The target was a thioesterase from Bacillales.

Target sequence: MHADELKEFRFYSLIKVRFAETDMNGHMSHVSPIIYMEQARAEFMEQLNIFTPEILMRERKTFVLASQSIDYKAQAYYNERLRIYLRVSRIGSSSLDMEYAIVNEETNLLCCNARSTVVFFDAKAQKSTPLPADLAERIEELEAKYATV

Starting minibinder: GLTEDDFEDILAFYADALDSVDPGARIRVNLWLEPNPDGTSTLHVAIFVGDADDDDDDDFELLAYRSWRLR

Every structure and outcome here came from computational prediction, and none was confirmed by experiment.

## Variant 1: L11D

We began with L11D, and the complex was predicted to hold together far more tightly than with the starting design, our first template. Position 11 lay in the binder's first helix, where the leucine had rested against the target's V31. The aspartate kept that contact and added a hydrogen bond to the target's S29, while the binder's F7 picked up a contact with the target's I34.

Why might a charged residue suit this spot? One reading is that it lay at the rim of a greasy patch, where a short polar side chain could touch the valine and still reach a polar neighbor. L11D became the template.

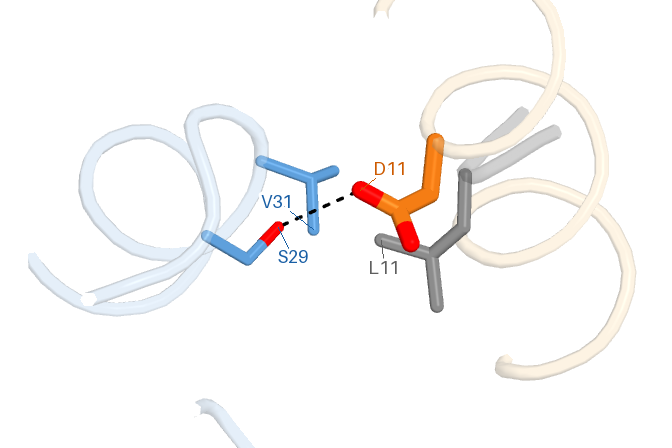
L11D beside the target's S29 and V31, with the old side chain in gray, the new one in orange and target residues in blue. In every panel, a dashed line is a polar contact in that particular model; only those that persist from model to model count as bonds in the text.

## Variant 2: G1S

G1S was expected to leave the strength of the complex about unchanged. The glycine at the binder's N-terminus had only grazed the target's E38, and the serine formed a hydrogen bond with it. A hydroxyl is a natural partner for a carboxylate, but chain ends tend to be mobile and surrounded by water, so this bond may have been worth little. We kept the template.

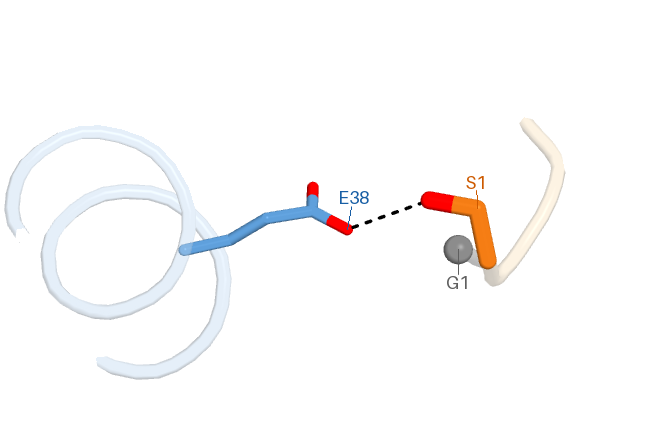
G1S with the target's E38.

## Variant 3: R28Y and L33F

The computed effect of R28Y and L33F together was unfavorable for binding. Both sat on the binder's first strand, which paired with a target strand through backbone hydrogen bonds. R28 had formed a salt bridge with the target's D71, though it also lay near the target's positively charged R115. The tyrosine gave up the bridge, lay along the target's S69, I70 and D71, and hydrogen-bonded to S69. Meanwhile the binder's N30 lost its own bond to S69, and the binder's R26 took up a salt bridge with D71.

At position 33, phenylalanine kept the leucine's contact with the target's L65 and its backbone bond to A66, and also leaned against A66. The lost arginine was a plausible culprit, but this variant could not separate the edits. Neither was carried forward.

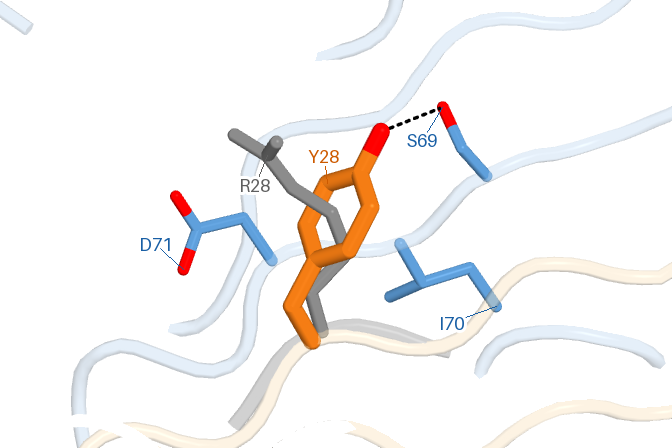
R28Y with the target's S69, I70 and D71.

## Variant 4: L33Y

Relative to the template, L33Y was likely neutral for binding. Like phenylalanine, the tyrosine preserved the contact with the target's L65 and the backbone bond to A66, and spread onto A66 itself. Over in the helix, the binder's F7 lost touch with the target's V31. So an aromatic ring seemed to fit at this end of the strand without earning anything, which pointed indirectly toward position 28 as the earlier problem. Leucine stayed.

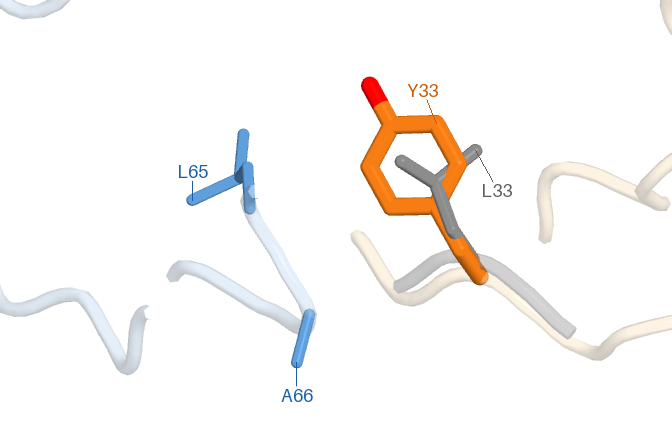
L33Y with the target's L65 and A66.

## Variant 5: R28I

With R28I, the complex was modelled as binding far less tightly than with the template. Here we had position 28 on its own. Isoleucine generally suits a strand, and it still touched the target's D71, but it could offer that carboxylate neither a charge nor a side-chain hydrogen bond.

The binder's R26 again formed a salt bridge with D71, and that evidently did not make up the loss. Nor did removing the positive charge near the target's R115. The inference was that D71 needed its partner at position 28 specifically, and we kept the arginine.

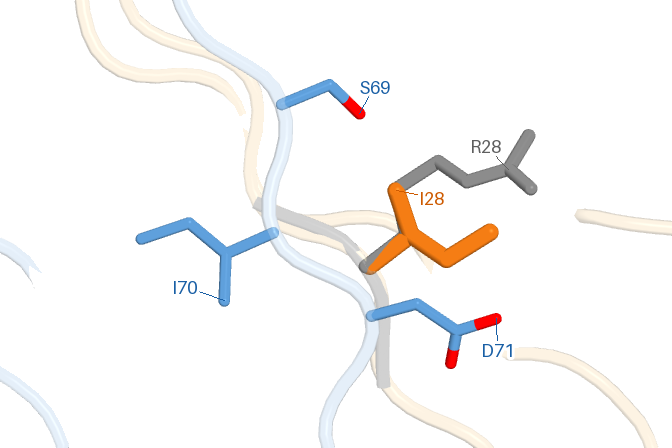
R28I with the target's S69, I70 and D71.

## Variant 6: F60H

F60H was expected to make no real difference to the complex. This residue sat in a binder loop, where the phenylalanine only brushed the target's D71, and the histidine did the same. Histidine can hydrogen-bond to an aspartate, but no such bond appeared, presumably because the position was too peripheral. The template stood.

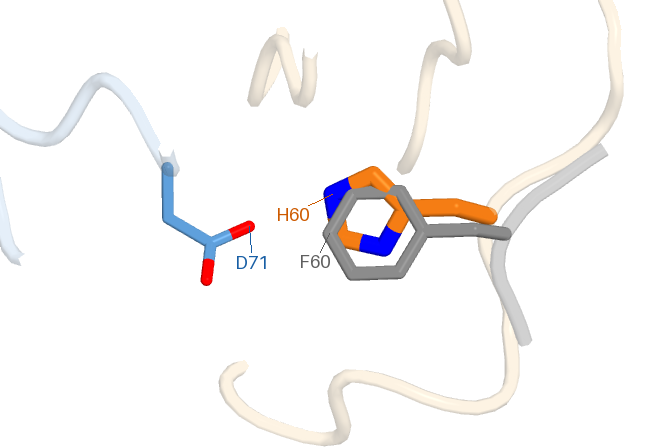
F60H with the target's D71.

## Variant 7: R28Q

For R28Q, the predicted effect on binding was unfavorable. Glutamine stayed against the target's D71 and replaced the salt bridge with a hydrogen bond. Notice the order this gave us on the same template: charged arginine did best, neutral but polar glutamine was worse, and nonpolar isoleucine was far worse. That fitted the idea that a hydrogen bond recovered only part of what the charge pair supplied. We left the edit behind.

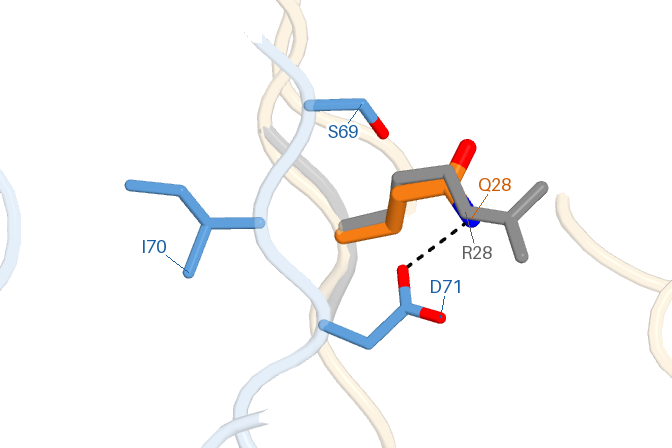
R28Q with the target's S69, I70 and D71.

## Variant 8: G1S and F7L

The pair G1S and F7L was likely beneficial for binding, compared with the template. The serine again turned a glancing contact with the target's E38 into a hydrogen bond. In the first helix, F7 had lain against the target's V31, I34 and I35, and the leucine kept the two isoleucines while letting go of the valine.

Since G1S alone had been neutral on this same template, the gain probably came from F7L, or from the two acting together. A smaller, more flexible side chain may have nestled among those branched residues better than a rigid ring. Both edits entered the template.

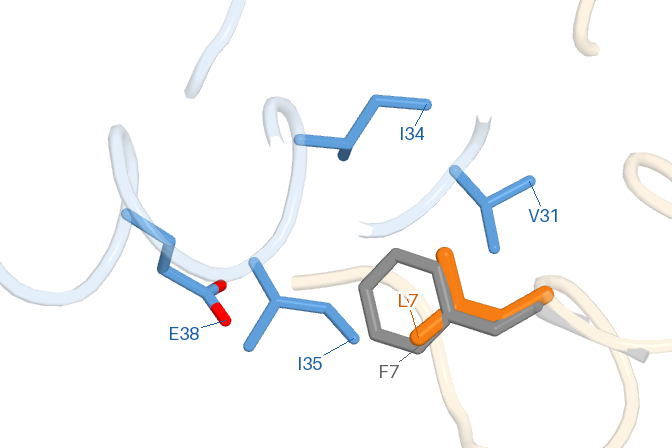
F7L with the target's V31, I34, I35 and E38.

## Variant 9: Y14L

The Y14L variant was predicted to bind the target more tightly than the template did. Farther along the same helix, tyrosine and leucine both sat against the target's H30 and V31, so the contacts alone did not explain the gain. Perhaps leucine fitted more snugly, and it is also the better helix former.

Two other changes looked unhelpful on paper: the binder's D11 lost its hydrogen bond to the target's S29, and the binder's R28 moved back near the target's R115. Neither prevented the improvement, and Y14L joined the template.

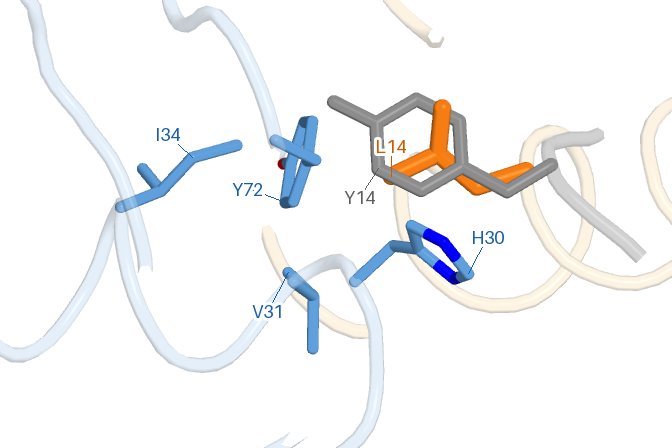
Y14L with the target's H30, V31, I34 and Y72.

## Variant 10: D59N and E61D

D59N and E61D together were expected to leave the complex about as strong as before. Position 59 lay in a binder loop and position 61 in the third strand, and neither had a lasting contact with the target before or after. Removing one negative charge and shortening another acidic side chain apparently mattered little away from the interface. We adopted neither.

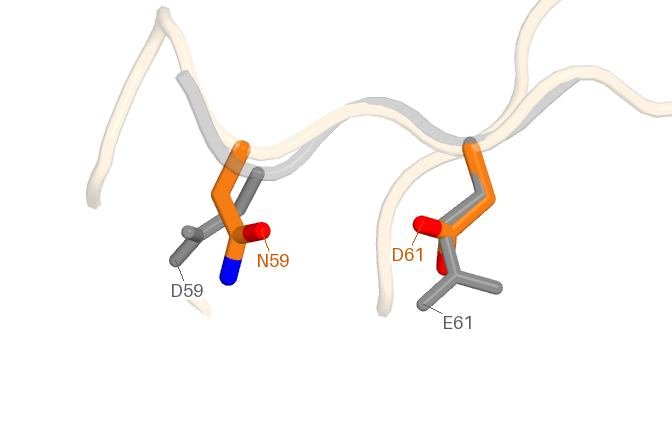
D59N and E61D, with no target residue near enough to be drawn.

## Variant 11: D11A

The computed effect of D11A on binding was strongly unfavorable. The aspartate had been touching the target's V31, whereas the alanine made no consistent contact, and the binder shifted its pose on the target.

Remember that the hydrogen bond to the target's S29 was already absent from this template, so losing it could not be the explanation. Size alone would not do either, since the larger leucine had also fared much worse than aspartate. Aspartate's combination of reach and polarity may have helped to seat the helix, and we retained it.

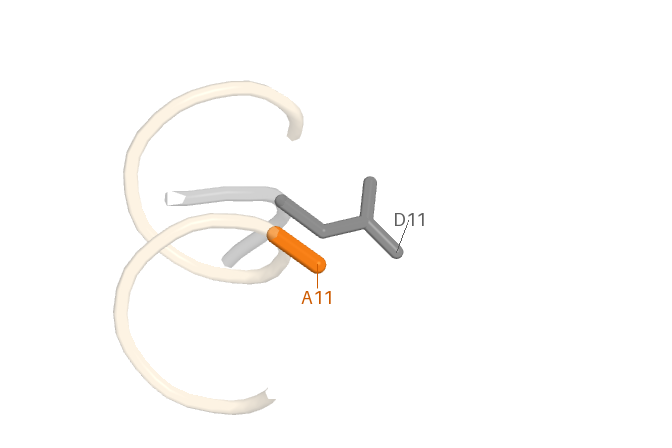
D11A, with the old binder laid onto the new pose and no target residue near enough to be drawn.

## Variant 12: R28Y and F60H

Combining R28Y with F60H was likely very detrimental to binding. The tyrosine touched the target's D71 without replacing the salt bridge, and this time it made no hydrogen bond to the target's S69. The binder's N30 lost its bond to S69 as well, and H60 lacked even the phenylalanine's faint contact with D71.

F60H had been neutral alone, although on an earlier template, so suspicion fell mainly on R28Y. That agreed with every other replacement of this arginine. The template was unchanged.

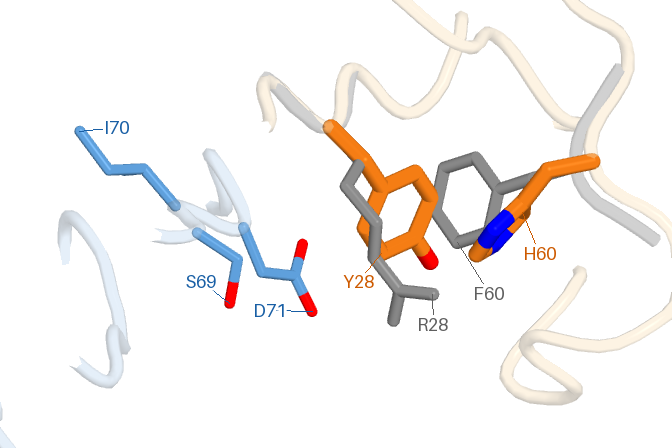
R28Y and F60H with the target's S69, I70 and D71.

## Variant 13: D11P and L18R

With D11P and L18R, the modelled complex was far weaker than the template's. Both edits lay in the first helix, and both kept the old contacts, position 11 with the target's V31 and position 18 with the target's H30. Elsewhere, though, the binder's L7 came away from the target's I35, and the binder's L33 from the target's L65.

Proline lacks the backbone NH that a helix relies on, and it removed the carboxylate too. Arginine, for its part, put a charge where a leucine had been. Either could have unsettled the fit, and we could not apportion the loss. Both were dropped.

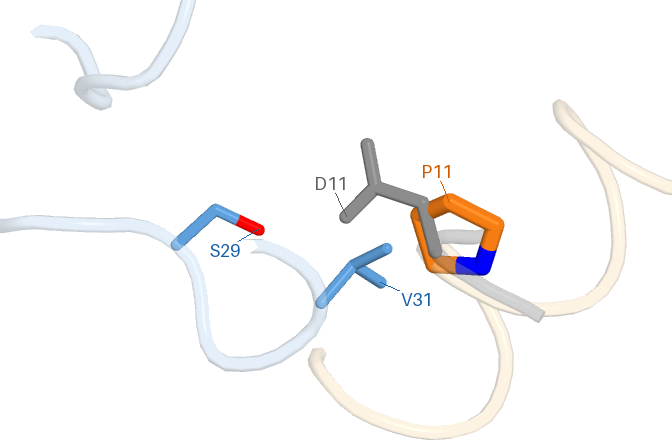
D11P with the target's S29 and V31.

## Variant 14: L33I

L33I was expected to leave binding essentially where it was. Isoleucine lost the leucine's contact with the target's L65 but kept the backbone hydrogen bond to A66. Taken with L33Y, this suggested that position 33 contributed mainly through its backbone, with some latitude in the side chain. We stayed with leucine.

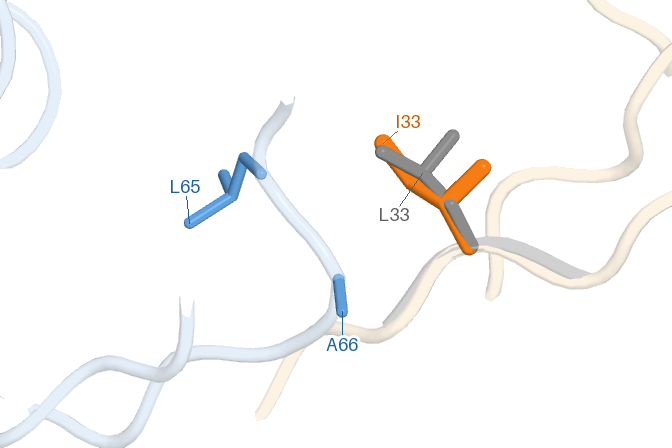
L33I with the target's L65 and A66.

## Variant 15: R69P

For R69P, the predicted effect on binding was negligible. Neither arginine nor proline at this site in the binder's third strand had any sustained contact with the target. The binder's L33 slipped off the target's L65, again at no evident cost. Proline usually disrupts strands, but so near the C-terminus it may have had little to disturb. It was not carried forward.

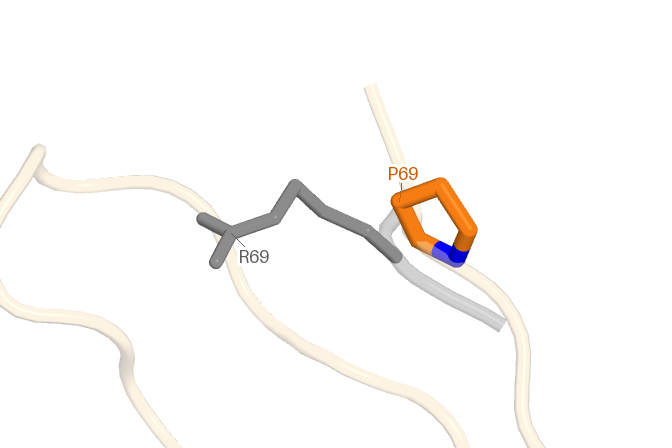
R69P, with no target residue near enough to be drawn.

## Variant 16: W32K

Against the template, W32K was likely neutral for binding. In the first strand, the tryptophan had rested on the target's S67, while the lysine only skimmed A66 and S67. The binder's L31 also lost its packing against the target's Q68. A small polar serine offers a large ring little to bury, which may be why the swap was tolerated. We kept the tryptophan.

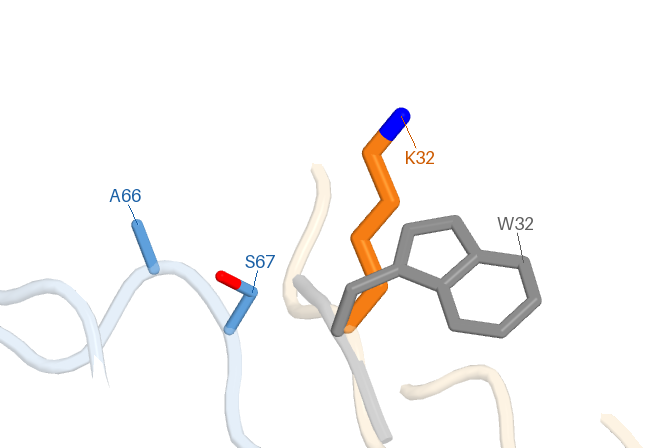
W32K with the target's A66 and S67.

## What the predictions favored

The best design overall was variant 9, carrying G1S, F7L, L11D and Y14L. It was predicted to bind far better than the starting design, with a confidently modelled interface.

Final minibinder: SLTEDDLEDIDAFLADALDSVDPGARIRVNLWLEPNPDGTSTLHVAIFVGDADDDDDDDFELLAYRSWRLR

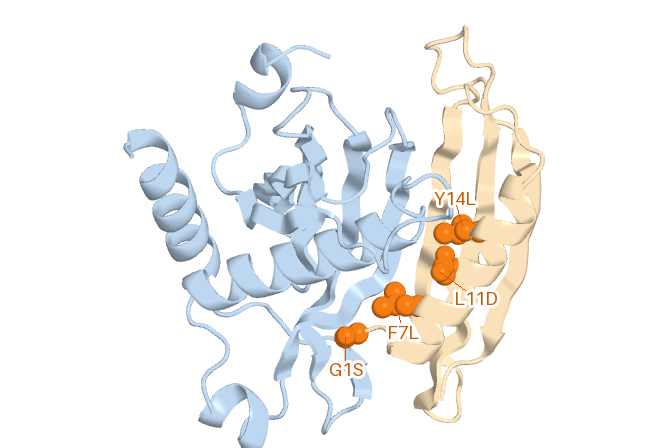
The whole final complex, with the target in pale blue, the binder in pale orange and side chains that differ from the start as orange spheres.

So what did this target want? The predictions favored a strand and a helix working together. The binder's I27, V29, L31 and L33 made backbone hydrogen bonds to the target's Y72, I70, Q68 and A66, respectively, and the binder's N30 bonded to the target's S69. Of these, only position 33 was varied. The clearest side-chain preference on that strand was arginine at 28, paired with the target's D71 despite the nearby R115.

On the helix, the models favored leucine over an aromatic ring at 14, and probably at 7, facing the target's H30, V31 and I35. They strongly preferred aspartate at 11, beside the target's V31. Binder positions 1, 32, 33, 59 to 61 and 69 appeared tolerant of the edits tried.

The changes to avoid, by these predictions, were uncharged replacements at 28, leucine or alanine at 11, and proline at 11 combined with arginine at 18. Extra contacts alone were no reliable guide: what seemed to count was a well-seated helix and a positive charge in the right place opposite the target's D71.